# Fitting a minibinder to a thioesterase strand

An arginine juts from a strand of the target, a thioesterase superfamily protein from Anaeromyxobacter, with two leucines on one side and two glutamates on the other. Here we edit a 72-residue minibinder against that site, comparing each variant with the working design, the best so far. All structures and effects are computed predictions, and no binding has been measured.

Target: MDRFTQTFTVRWGDCDMNGHVRNTMYSEYAIETRMAYLTEHGFGYEQLAAHMIGPVLLREEIDYQREIRAGETVTVDLVVLGLSPEGGKWRFRQDLFRPNGKQAARVVVLGGWMDLRTRHLVPAPAALGEAIGNLPRAPEFQELPPLGSSRK

Starting binder: STYRIRRELRSAEYDEASGTDHVEVEVVLHRGEDGEEERTFSVSFDATLAEFLHDEDGADVTKPLFAAFVAS

## Trial 1

Problem: Binder E8, in the first strand, rests against target R59. What does E to V at position 8 do to binding?

Solution: It weakens predicted binding and is dropped. Valine only grazes target L58 and R59, probably lacking the reach and charge to suit arginine.

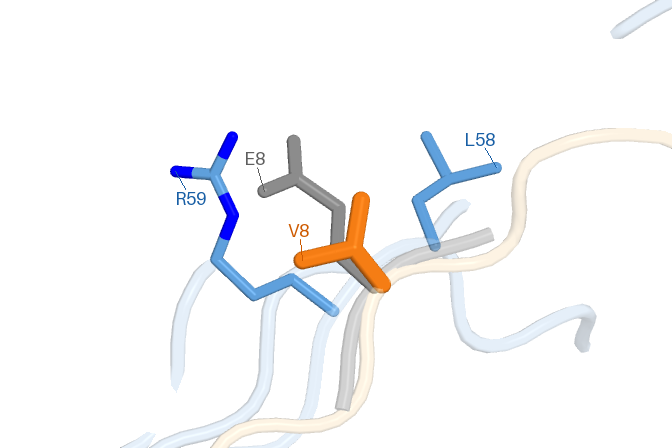
E (gray) to V (orange) at position 8, with target L58 and R59 (blue). Dashes in these pictures mark polar contacts in a single prediction; only those that persist from model to model count as bonds in the text.

## Trial 2

Problem: Binder D57, in a loop, has no consistent target contact. Does D to L at position 57 give tighter binding?

Solution: Yes, predicted binding tightens, and the edit is kept. Leucine lies against target L57, L58, R59 and E60, plausibly burying nonpolar surface. The pose shifts: binder R4 gains a salt bridge to target E61, binder K63 leaves target R22 for T24, and binder L49 loses target V56 and M114.

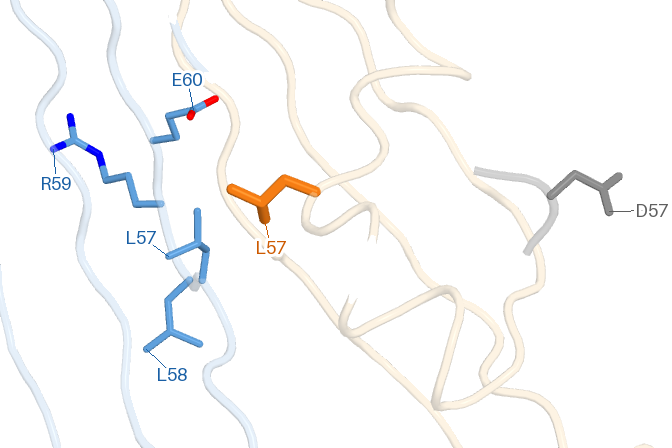
D to L at position 57, old binder overlaid on the new pose, with target L57 through E60.

## Trial 3

Problem: Binder E56, in the same loop, touches target L57. Does E to V at position 56 improve the fit?

Solution: No, modelled binding is about unchanged, so E56 stays. Valine contacts target I31 and L57, apparently to little benefit.

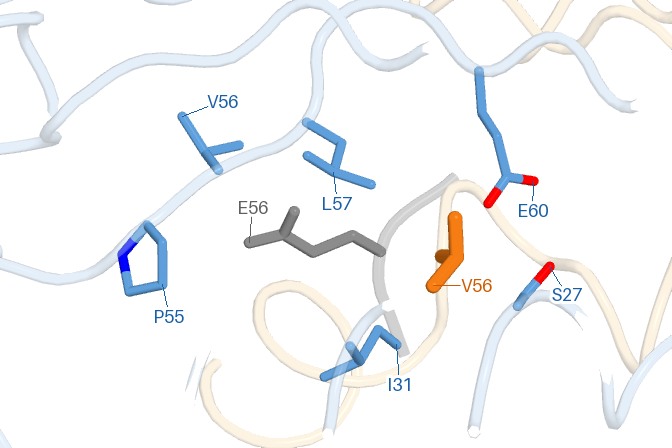
E to V at position 56, with target I31 and L57.

## Trial 4

Problem: Binder Y3, in the first strand, leans on target Y64, and their backbones hydrogen-bond. How does Y to L at position 3 affect binding strength?

Solution: Predicted strength is essentially unaffected, and Y3 remains. Leucine preserves both interactions, suggesting the ring is dispensable.

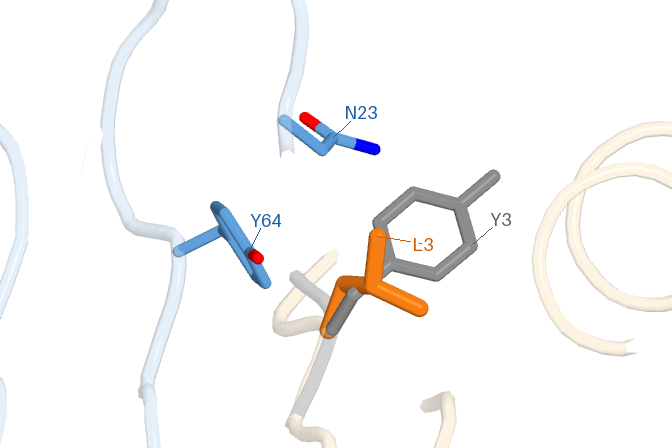
Y to L at position 3, with target N23 and Y64.

## Trial 5

Problem: In the working design, binder E8 now forms a salt bridge with target R59. How does E to I at position 8 look?

Solution: Very poor: predicted binding deteriorates sharply, and the edit is dropped. The binder cannot be placed reliably, so there are no contacts to interpret. As with valine, losing the charge partner of target R59 is a likely cause.

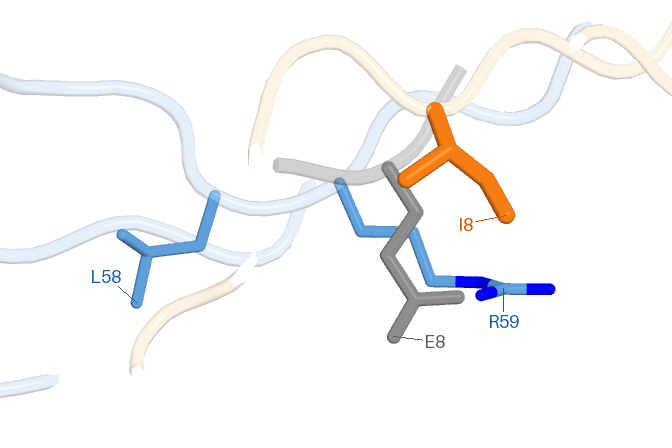
E to I at position 8, with target L58 and R59.

## Trial 6

Problem: Binder R6, in the first strand, touches target E61 and the like-charged R59. What does R to P at position 6 do?

Solution: It greatly weakens predicted binding and is discarded. No trustworthy pose emerges. Proline restricts the backbone and lacks an amide hydrogen, so it probably distorts the strand that pairs with the target.

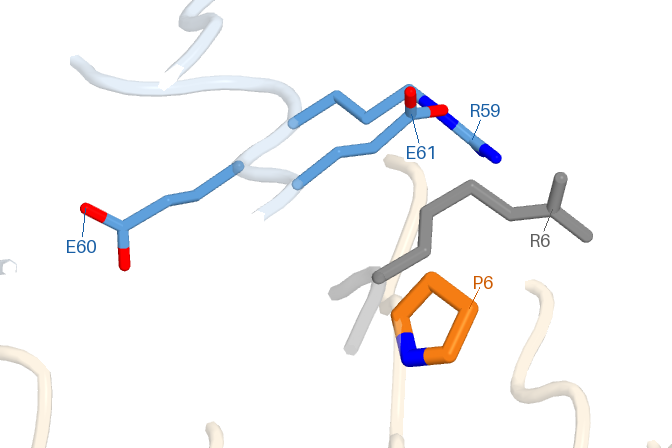
R to P at position 6, with target R59, E60 and E61.

## Trial 7

Problem: Binder D21, in the second strand, forms a salt bridge with target R119. Does D to S at position 21 tighten binding?

Solution: No, computed binding is essentially unchanged, and D21 stays. Serine only brushes target R119, suggesting the bridge contributes little.

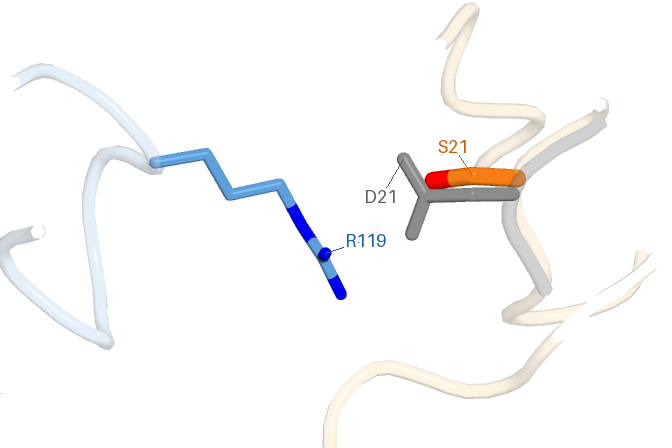
D to S at position 21, with target R119.

## Trial 8

Problem: Binder D21 still pairs with target R119. Does D to Y at position 21 improve complementarity?

Solution: No, predicted binding stays level, and the edit is set aside. Tyrosine lies against target R119, while binder E16 takes over the salt bridge, possibly compensating.

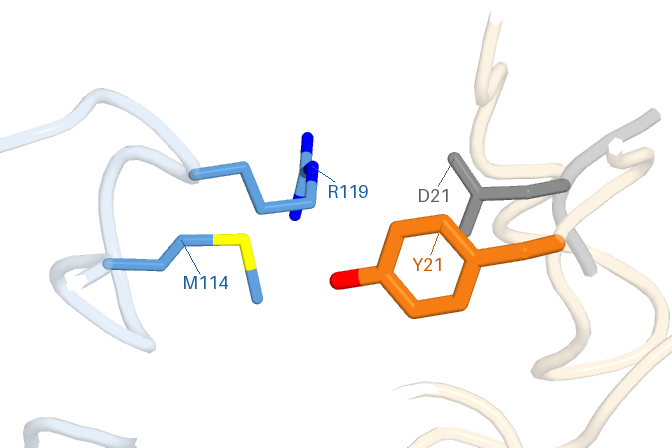
D to Y at position 21, with target M114 and R119.

## Trial 9

Problem: Binder E56 meets target L57 from the loop. What is the impact of E to M at position 56?

Solution: Modelled binding strength hardly moves, so E56 remains. Methionine skims target I31 and L57, probably burying little surface. Binder T2 gains a backbone hydrogen bond to target Y64, without evident benefit.

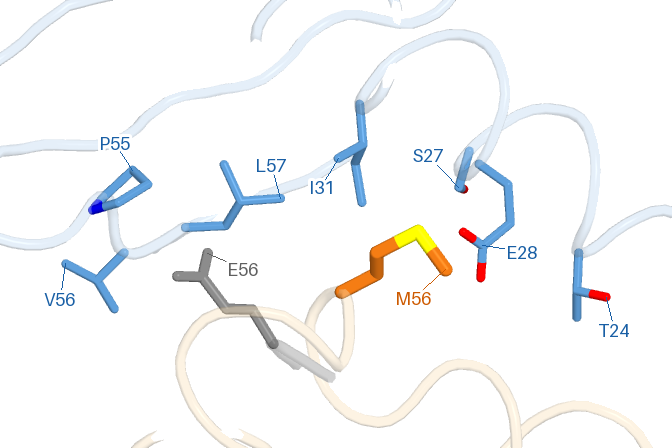
E to M at position 56, with target I31 and L57.

## Trial 10

Problem: Binder I5, in the first strand, pairs its backbone with target I62 and touches target Y64. How does I to L at position 5 look?

Solution: Unremarkable, with predicted binding about the same, so I5 stays. Leucine loses the target Y64 contact but retains the backbone hydrogen bond, which may matter more.

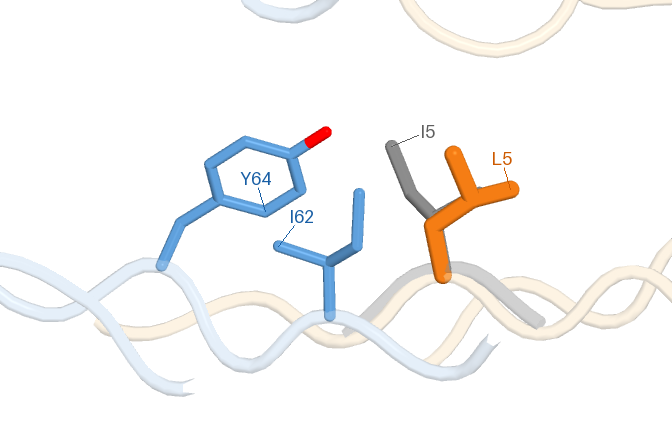
I to L at position 5, with target I62 and Y64.

## Trial 11

Problem: Binder D21 offers target R119 an opposite charge. What does D to T at position 21 do?

Solution: Nothing notable; predicted binding holds steady, and D21 remains. Threonine hardly reaches target R119, again suggesting this salt bridge is optional.

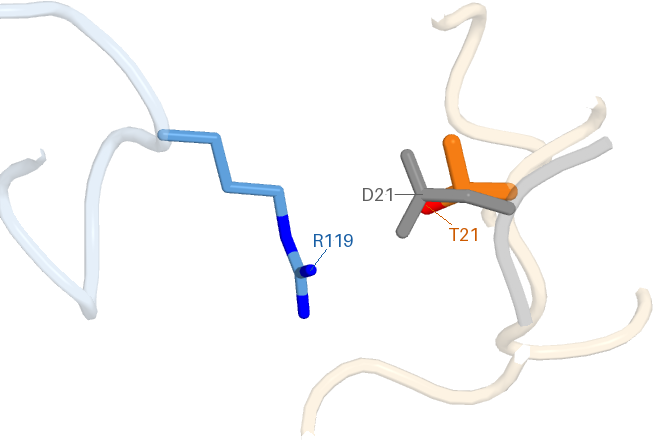
D to T at position 21, with target R119.

## Trial 12

Problem: Binder R6 lies against target R59 and E61. Does R to M at position 6 give tighter binding?

Solution: No, modelled binding is much the same, and R6 stays. Methionine keeps both contacts without the like-charge pairing, though binder R4 loses its packing against target E61. Taken with proline, this suggests strand geometry matters more here than charge.

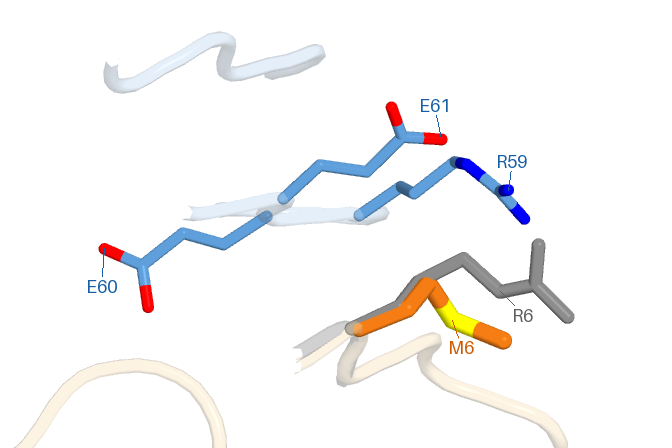
R to M at position 6, with target R59, E60 and E61.

## Trial 13

Problem: Binder L49, in the first helix, now touches target L116. Does L to P at position 49 improve the fit?

Solution: No, predicted binding is about unchanged, and L49 is retained. Proline makes no lasting target contact, so this position seems peripheral.

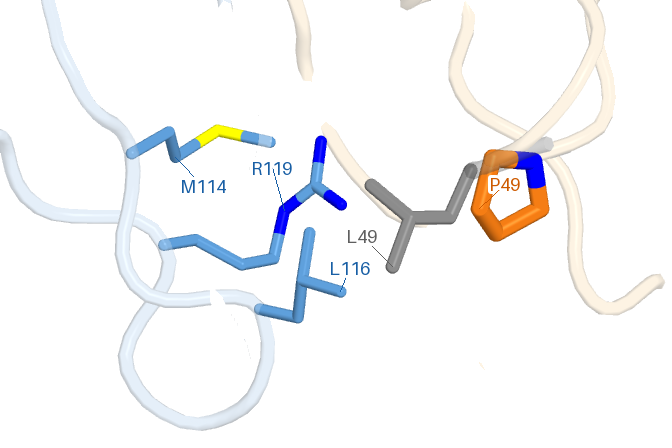
L to P at position 49, with target M114, L116 and R119.

## Trial 14

Problem: Binder V70, in the second helix, grazes target N23. How does V to L at position 70 affect binding strength?

Solution: Computed strength is essentially unaffected, so V70 stays. Leucine likewise only grazes target N23. Binder T2 gains contact with target Q65, and binder R6 replaces R4 in the salt bridge to target E61, perhaps an even trade.

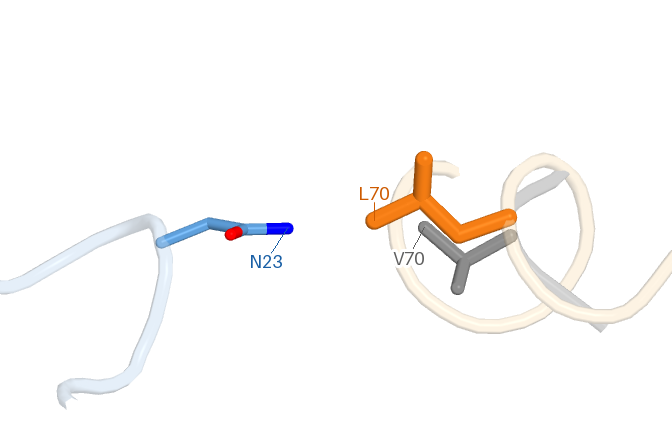
V to L at position 70, with target N23.

## Trial 15

Problem: Binder K63, in the second helix, rests on target T24. How does K to E at position 63 look?

Solution: Promising: predicted binding improves, and the edit joins the working design. Glutamate also rests on target T24, so the contacts do not explain the gain. Longer-range attraction to target R22 is one possibility.

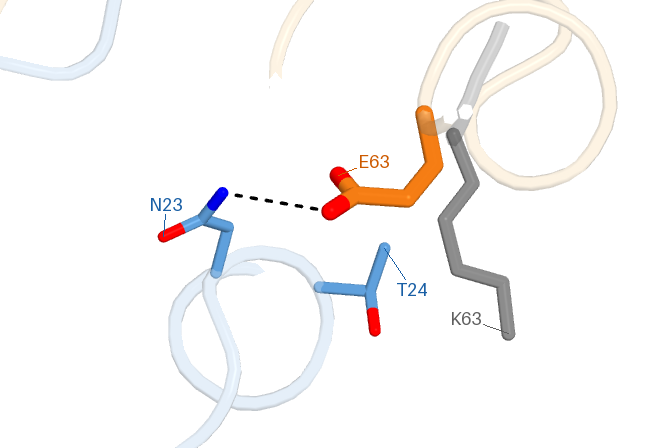
K to E at position 63, with target N23 and T24.

## Trial 16

Problem: Binder T2, early in the first strand, brushes target Y64 and Q65. What does T to M at position 2 do?

Solution: Little; predicted binding holds steady, and T2 remains. Methionine's backbone hydrogen-bonds to that of target Y64, but extra pairing at the strand's end may be worth little.

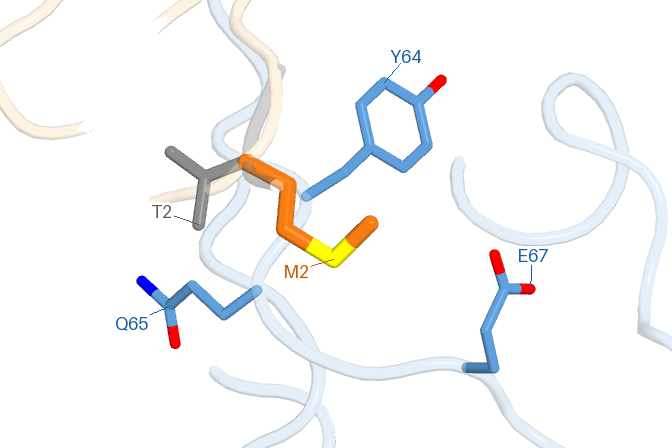
T to M at position 2, with target Y64, Q65 and E67.

## Trial 17

Problem: Binder E56 now touches target I31 and L57, forms a salt bridge with target R34, and sits near the like-charged target E60. Does E to S at position 56 tighten binding?

Solution: Yes, it is predicted to bind more tightly, and the edit is kept. Serine hydrogen-bonds to the backbone of target L57. Binder H54 gains a hydrogen bond to target E28, and binder E8 regains its salt bridge with target R59. Valine and methionine also removed the charge, in an earlier working design, without benefit, so serine's small size and hydroxyl are the likelier explanation.

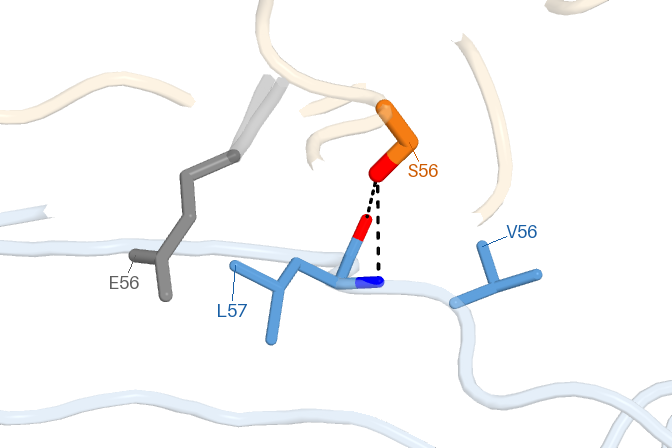
E to S at position 56, old binder overlaid on the new pose, with target V56 and L57.

## What this target wants

The best design combines D to L at position 57, K to E at position 63 and E to S at position 56. It is predicted to bind far better than the start, with a confidently modelled interface.

Final binder: STYRIRRELRSAEYDEASGTDHVEVEVVLHRGEDGEEERTFSVSFDATLAEFLHDSLGADVTEPLFAAFVAS

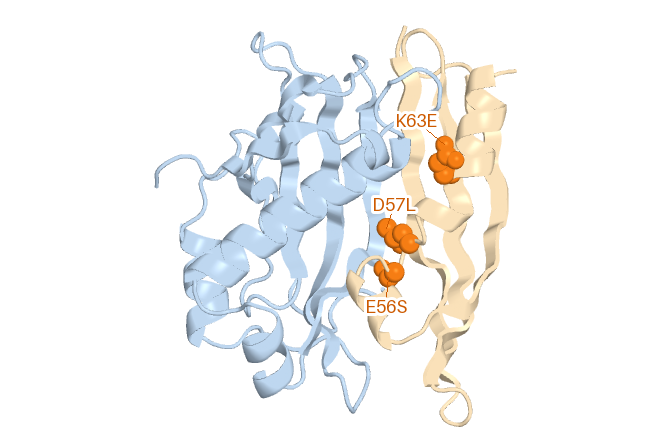
The final complex, target pale blue and binder pale orange, with side chains that differ from the start as orange spheres.

The predictions favor an intact first strand, with binder positions 3, 5, 7 and 9 pairing backbones with target Y64, I62, E60 and L58. Leucine serves about equally well at 3 and 5. Opposite charges line this seam: binder R4 meets target E61 and D63, binder R7 meets target E60, and binder E8 meets target R59.

Beyond the strand, they favor a small hydrogen-bonding serine at binder position 56, a nonpolar leucine at 57 and glutamate over lysine at 63. Binder F52, L53 and F66 add nonpolar contacts, though no trial tests them. The edits tried at binder positions 2, 21, 49 and 70 make little difference. The choices to avoid are proline at position 6 and valine or isoleucine in place of glutamate at position 8.